# A nanobody against a bacterial abasic site processing protein

The nanobody covers a mixed surface on this bacterial abasic site processing protein: strands bearing aromatic and charged side chains, a polar loop, nearby helices and a proline-containing stretch near the C terminus.

Target sequence: MCGRYSFAPDLKIVNEHYDISVNDDDLTPNYNCAPSQLLPVITNDKSISFNFFRWGLIPFWAKDISIGNKLINARSETILEKPSFRNAFRQRRCLVPADAFYEWKQEVKEKIPYRIFLKNQNIFSMAGIWEKCKLPNGETIFSFAIITTQPNTLMTKIHNRMPVILDKKGEDLWINNTDEKELTNLLKPFPAEQMTAYRISNLVNSPRNNSPKIIEPIADNSLFN

Starting nanobody: QVQLQESGGGLVQAGGSLRLSCAASGRTSSIILMAWFRQTPGKEREFVAAIEWNRGRTLYADSVKGRLTISRGNAKNTVSLQMNVLKPDDTAVYYCAASSSNFILGKPYWGQGTQVTVSS

A model of the two together, with the target as the first chain:
Amino acid sequence: MCGRYSFAPDLKIVNEHYDISVNDDDLTPNYNCAPSQLLPVITNDKSISFNFFRWGLIPFWAKDISIGNKLINARSETILEKPSFRNAFRQRRCLVPADAFYEWKQEVKEKIPYRIFLKNQNIFSMAGIWEKCKLPNGETIFSFAIITTQPNTLMTKIHNRMPVILDKKGEDLWINNTDEKELTNLLKPFPAEQMTAYRISNLVNSPRNNSPKIIEPIADNSLFN
Amino acid sequence: QVQLQESGGGLVQAGGSLRLSCAASGRTSSIILMAWFRQTPGKEREFVAAIEWNRGRTLYADSVKGRLTISRGNAKNTVSLQMNVLKPDDTAVYYCAASSSNFILGKPYWGQGTQVTVSS
Repeated sequence: MCGRYSFAPDLKIVNEHYDISVNDDDLTPNYNCAPSQLLPVITNDKSISFNFFRWGLIPFWAKDISIGNKLINARSETILEKPSFRNAFRQRRCLVPADAFYEWKQEVKEKIPYRIFLKNQNIFSMAGIWEKCKLPNGETIFSFAIITTQPNTLMTKIHNRMPVILDKKGEDLWINNTDEKELTNLLKPFPAEQMTAYRISNLVNSPRNNSPKIIEPIADNSLFN
Repeated sequence: QVQLQESGGGLVQAGGSLRLSCAASGRTSSIILMAWFRQTPGKEREFVAAIEWNRGRTLYADSVKGRLTISRGNAKNTVSLQMNVLKPDDTAVYYCAASSSNFILGKPYWGQGTQVTVSS
């Protein structure tokens, strides 16, 4: 399950990558993007700026927001079969910007967090889907889920799932294309040789922590020769 | 199998400057992150600065922001730590560290360290 990422880039890089204009007031560095937060996305409805949607997809038929806690990811293998996801896949897609994501490797008695990112690219987009829900209390909620896929050879060392990461052409197709076969073909693992990872501290474990200390590398002397 | 060699340490007056260098050799294509740590006697190593190898993103400890600068060195497979406005509290052994894709468990390579002494 892909449940944490960071988006704390230089704004100049963001504006160049997405060909948009964003200022300091619109985008706050977030080293610990977590479920239930309002996070920046780029939607397929011709937005020229970021929209801020709740992470955890709330289907249009939902009676309250609690179901979103269980719908943070959509598995690419079943996305067209799931009632909560299939219409959003066809009609309501988004890019989820990140500069890294986090995963925990299960060891015998502990989970070890890793920061995972692209070797030669400062930011990237994960493939997402979104939904608009009008709750019974009259409140309108916009929410999203991140699409996951099978791990590549790097990720198999850490976890059994990974987010769908899009290259520049894939970003354009994901937002602008309506061909279901072409969209489905984008939902594959990103090449492992373009990715890398390093161990970070348990500061990331609490979603309340939002500090650059989260991405500091660990000095672990216990395994030195 | 990465070997790291620090250089550039020494004695300097308070307010002075030093430039540390770290050269990496061996299987350097696997390096993903280079960092500086420092250690005073009786204390644990503390983080000083890091640079992501290919992306160039830098990170600094609060105690050194604005005074120390990490960068890629002029020579291939090197990093530098430019140290300005040095204080007696900066006195420590400075260690270069490299994180490698071959050690996903966060097992870094370490240099032997270089002494920096800042006199009043």

Numbering is sequential along each chain, with no antibody scheme applied. All structures and binding effects are model predictions, and experiments could show otherwise. Each mutant is made from the running best and compared with it.

## 1. Position 103

What does F to H at position 103, in CDR3, do?

Prediction: The mutant is predicted to bind much more weakly. Binder F103 has no steady target contact, and the mutant cannot be placed confidently, so contacts leave the drop unexplained.

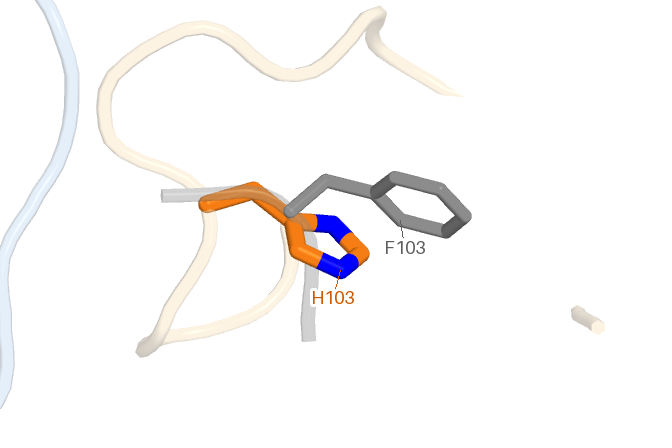
F to H at position 103, overlaid on the earlier pose with no target residue close enough to draw; close-ups show old side chains gray, new ones orange and target residues blue. The close-ups each come from a single predicted structure, whose polar contacts are dashed; the text goes by what most predictions agree on, which may be fewer bonds.

## 2. Position 32

How does I to L at position 32, in CDR1, fare?

Prediction: It is predicted to diminish binding. Binder I32 rests against target T196, while the leucine mutant's pose is uncertain. Isoleucine branches closer to the backbone, a shape that may fit better here.

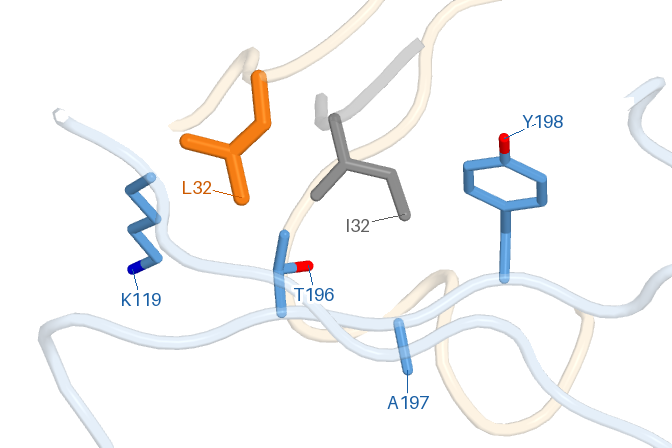
I to L at position 32, with target K119, T196, A197 and Y198.

## 3. Position 57

What follows from R to N at position 57, in CDR2?

Prediction: Much tighter binding is predicted, and this becomes the running best. Binder R57 forms a salt bridge with target D99 and a hydrogen bond to the A8 backbone, but lies near the target's positive R115. Asparagine trades these for a hydrogen bond to target N122, and binder R55 loses its bond to the target D99 backbone. Relief from repulsion, together with the new bond, plausibly outweighs the losses.

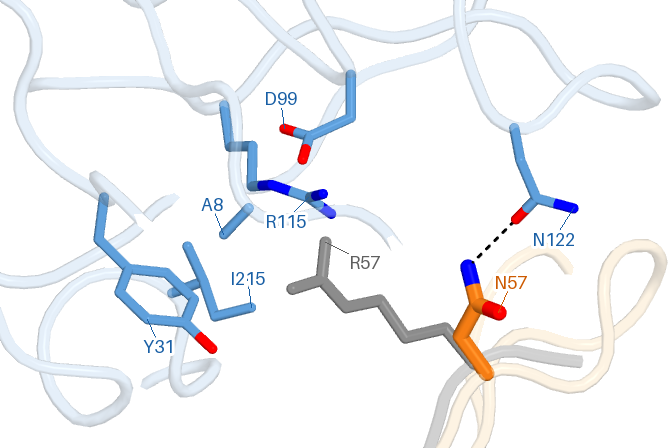
R to N at position 57, with target A8, D99, R115 and N122.

## 4. Position 57 again

What about N to S at position 57?

Prediction: This substitution is predicted to diminish binding sharply. Serine only grazes target N122, and the hydrogen bond disappears. Since serine is also neutral, removing the charge seems insufficient without the amide's reach.

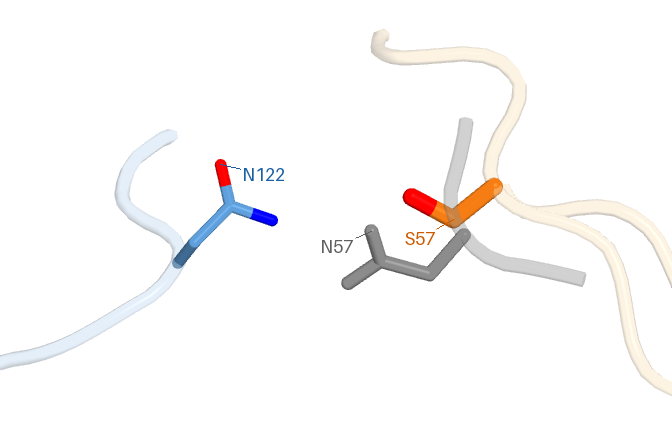
N to S at position 57, beside target N122.

## 5. Position 59

How does L to P at position 59, in CDR2, affect binding?

Prediction: The mutant is predicted to bind far more weakly, and its placement is unreliable. Binder L59 lies against target I215 and E216. Proline is shorter and lacks a backbone NH, so it may both sacrifice that packing and distort the binder's strand.

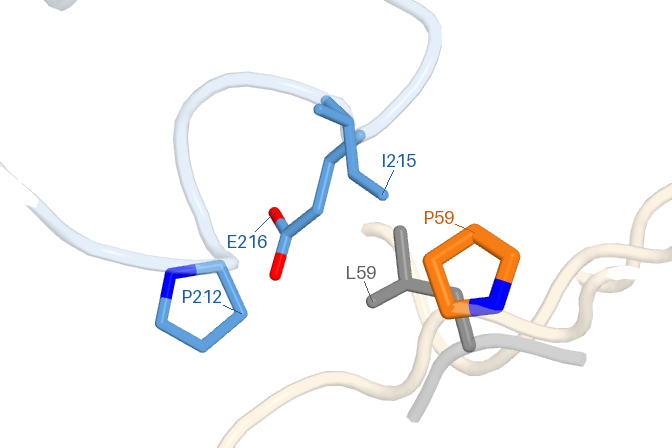
L to P at position 59, with target P212, I215 and E216.

## 6. Positions 30 and 103

What happens with S to D at position 30, in CDR1, plus F to H at position 103?

Prediction: The pair is predicted to boost binding greatly and is carried forward. Neither position touches the target steadily before or after, and binder L105 loses contact with target I158, so contacts offer no explanation. H103 fares poorly alone in mutant 1, but that background differs, and neither substitution can be credited separately.

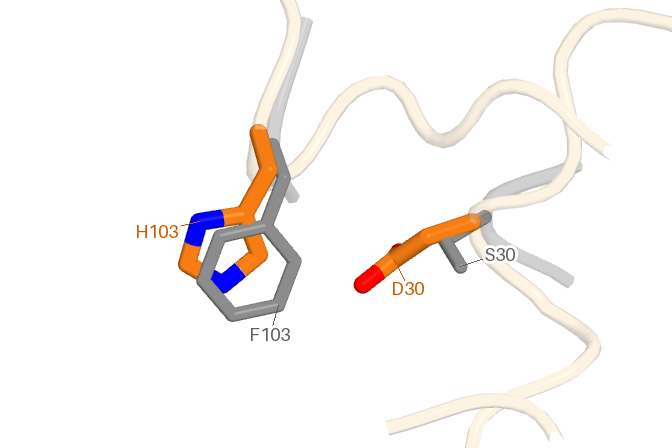
S to D at position 30 and F to H at position 103, with no target residue close enough to draw.

## 7. Positions 54 and 106

What is the effect of N to Y at position 54, in CDR2, with G to D at position 106, in CDR3?

Prediction: The mutant is predicted to bind more weakly. Binder N54 hydrogen-bonds to target N120, whereas tyrosine merely brushes K119 and N120. The binder's G106 backbone bonds to target N221, but aspartate makes no steady contact. Binder R55 also switches a backbone partner from target L118 to N122. Either substitution could be responsible.

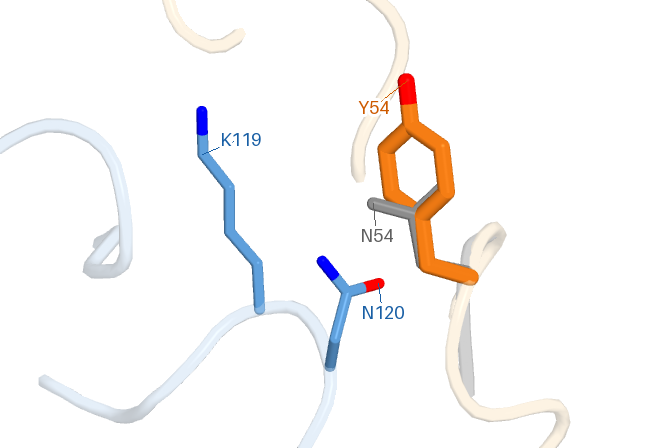
N to Y at position 54, with target K119 and N120.

## 8. Position 99

What does S to Y at position 99, in CDR3, bring?

Prediction: It is predicted to boost binding, giving a new running best. Serine makes no steady contact, but tyrosine lies against target P217 and hydrogen-bonds to the I218 backbone. Binder I32 also gains contact with target Y198, and binder P108 with A219. Aromatic rings pack well against proline, which probably helps.

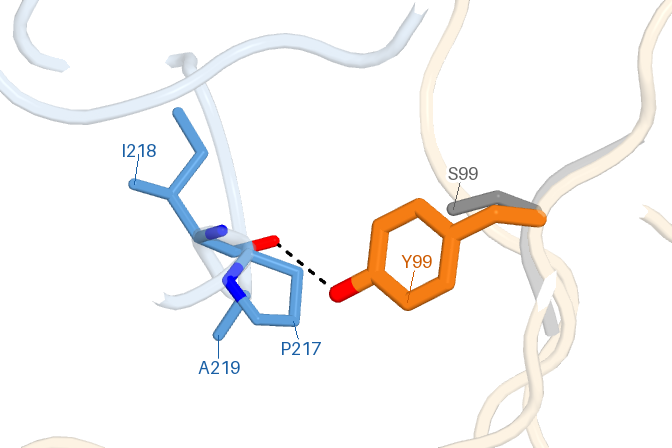
S to Y at position 99, with target P217, I218 and A219.

## 9. Positions 33 and 35

How do L to K at position 33 and A to I at position 35, both in CDR1, fare?

Prediction: Far weaker binding is predicted. Binder L33 touches target Y198 and P217, while lysine keeps only Y198. Isoleucine packs against P217, which binder A35 hardly reaches, yet binder A50 loses that contact. Binder I32 leaves Y198, and the salt bridge from binder E52 to target R115 breaks, although binder R55 gains a bond to target N122. A charge in this nonpolar patch, crowding, or both may be to blame.

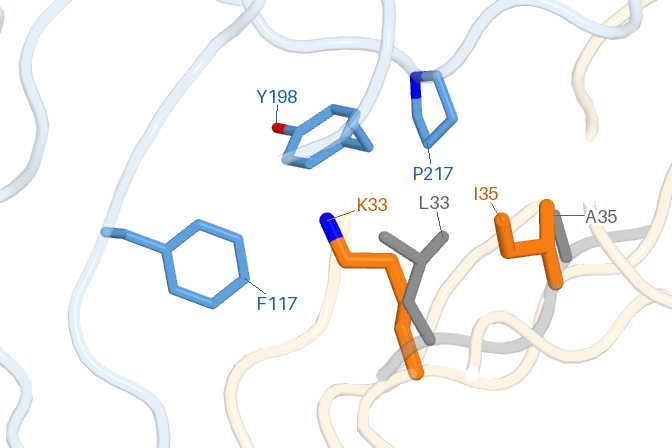
L to K at position 33 and A to I at position 35, with target F117, Y198 and P217.

## 10. Positions 32 and 99

What results from I to L at position 32 with Y to A at position 99?

Prediction: The mutant is predicted to bind much more weakly. Binder residue 32 shifts from target T196 and Y198 to K119. Alanine loses the tyrosine's packing and hydrogen bond, and neighboring CDR3 contacts rearrange. Mutants 2 and 8 suggest that both substitutions contribute.

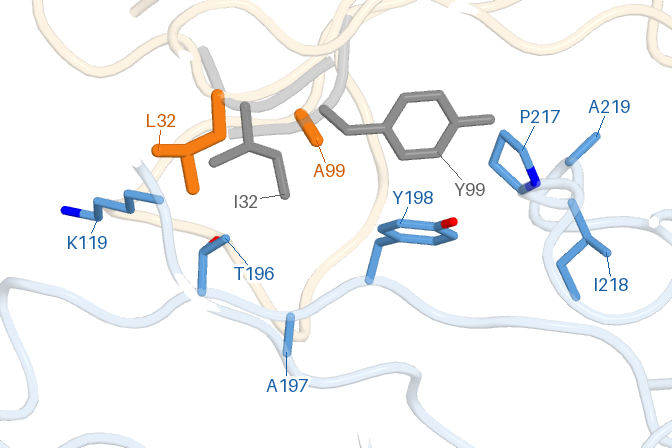
I to L at position 32 and Y to A at position 99, with target K119, T196, Y198, P217 and I218.

## 11. Position 50

What does A to L at position 50, in CDR2, change?

Prediction: Predicted binding is about the same, so alanine stays. Both side chains touch target P217. Binder F37 moves from target I218 to P217, while binder L33 loses P217 and binder P108 loses A219. The added bulk seems only to redistribute packing.

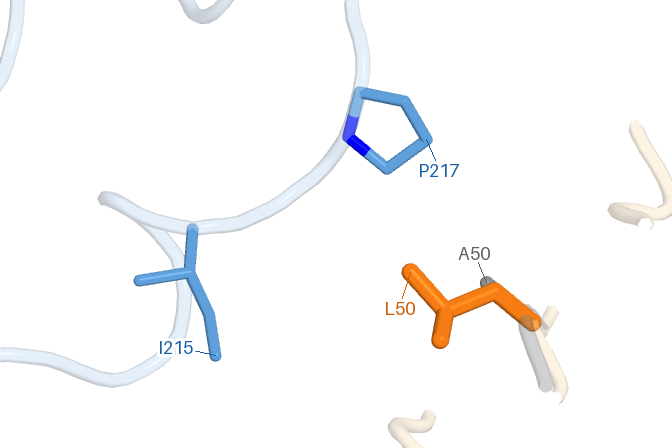
A to L at position 50, with target I215 and P217.

## 12. Positions 35 and 105

What comes of A to S at position 35 with L to T at position 105, in CDR3?

Prediction: The mutant is predicted to bind about as tightly and is not kept. Serine, like alanine, scarcely reaches target P217. Threonine preserves leucine's contacts with target K105 and Y114, suggesting that this spot tolerates a smaller, more polar group.

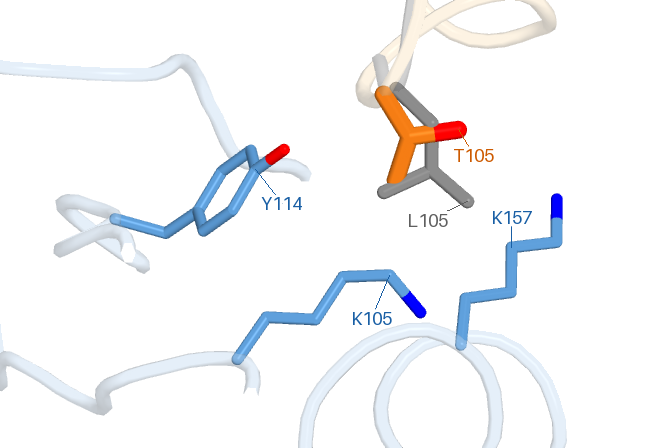
L to T at position 105, with target K105, Y114 and K157.

## 13. Position 104

How does I to L at position 104, in CDR3, compare?

Prediction: No real change in binding is predicted, and isoleucine remains. Leucine keeps target L154 and A197 but loses K157 and I158. The retained nonpolar contacts may be the ones that matter.

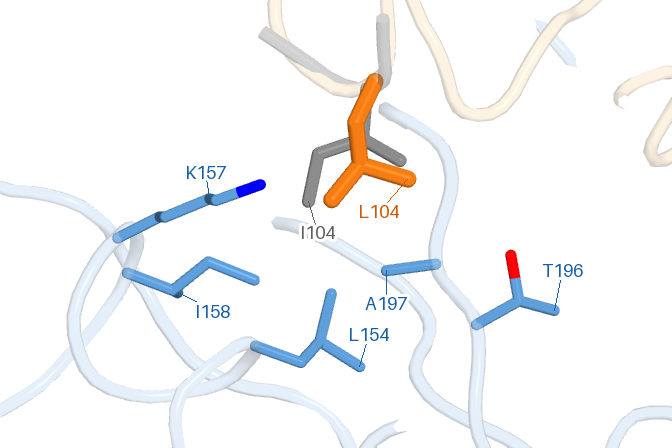
I to L at position 104, with target L154, K157, I158 and A197.

## 14. Positions 55 and 105

What happens with R to K at position 55, in CDR2, and L to E at position 105?

Prediction: Binding is predicted to hold level, leaving the running best unchanged. Lysine retains arginine's packing along target F117 and K119 to N122, and its bonds to the L118 and Q121 backbone, without the close approach to target R115. Glutamate exchanges packing on target K105 and Y114 for a salt bridge to K105. Meanwhile, binder D62 loses its salt bridge to target K213, and binder P108 leaves A219. Gains and losses may cancel.

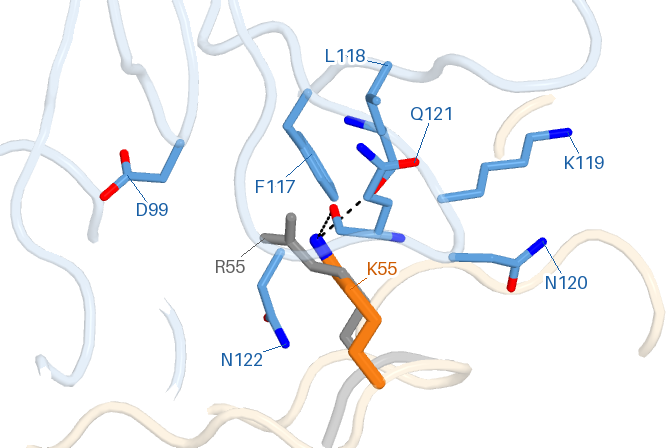
R to K at position 55, with target F117 and the stretch from L118 to N122.

## What this target wants

The overall best is mutant 8, carrying D30, N57, Y99 and H103. It is predicted to bind much more tightly than the starting nanobody, with a confidently modelled interface.

Final nanobody: QVQLQESGGGLVQAGGSLRLSCAASGRTSDIILMAWFRQTPGKEREFVAAIEWNRGNTLYADSVKGRLTISRGNAKNTVSLQMNVLKPDDTAVYYCAAYSSNHILGKPYWGQGTQVTVSS

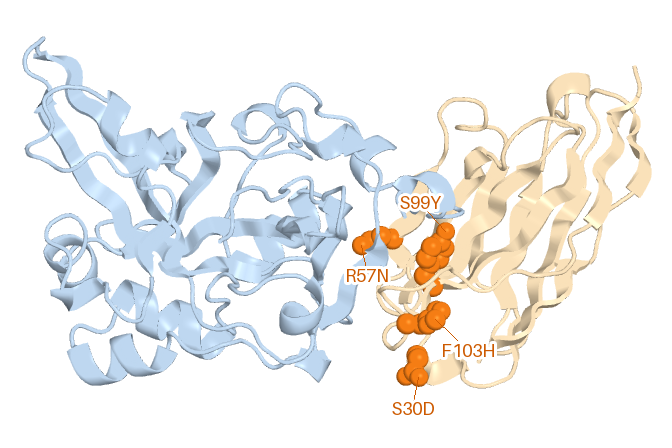
The final complex, with the target pale blue, the binder pale orange and side chains that differ from the start as orange spheres.

The predictions favor nonpolar cover around target Y198 and P217, supplied by binder I32, L33, F47, A50 and Y99, with L59 against target I215. Tyrosine at binder position 99 adds both a ring and a backbone hydrogen bond.

Along the target's polar loop, they favor a neutral amide at binder position 57, probably another at 54, and a long basic side chain at 55. Binder E52 pairs with target R115. Binder positions 50, 104 and 105 appear more tolerant, while D30 and H103 are supported only together.

The predictions argue against leucine at binder position 32, arginine or serine at 57, proline at 59 and small residues at 99, and against pairing K33 with I35 or Y54 with D106.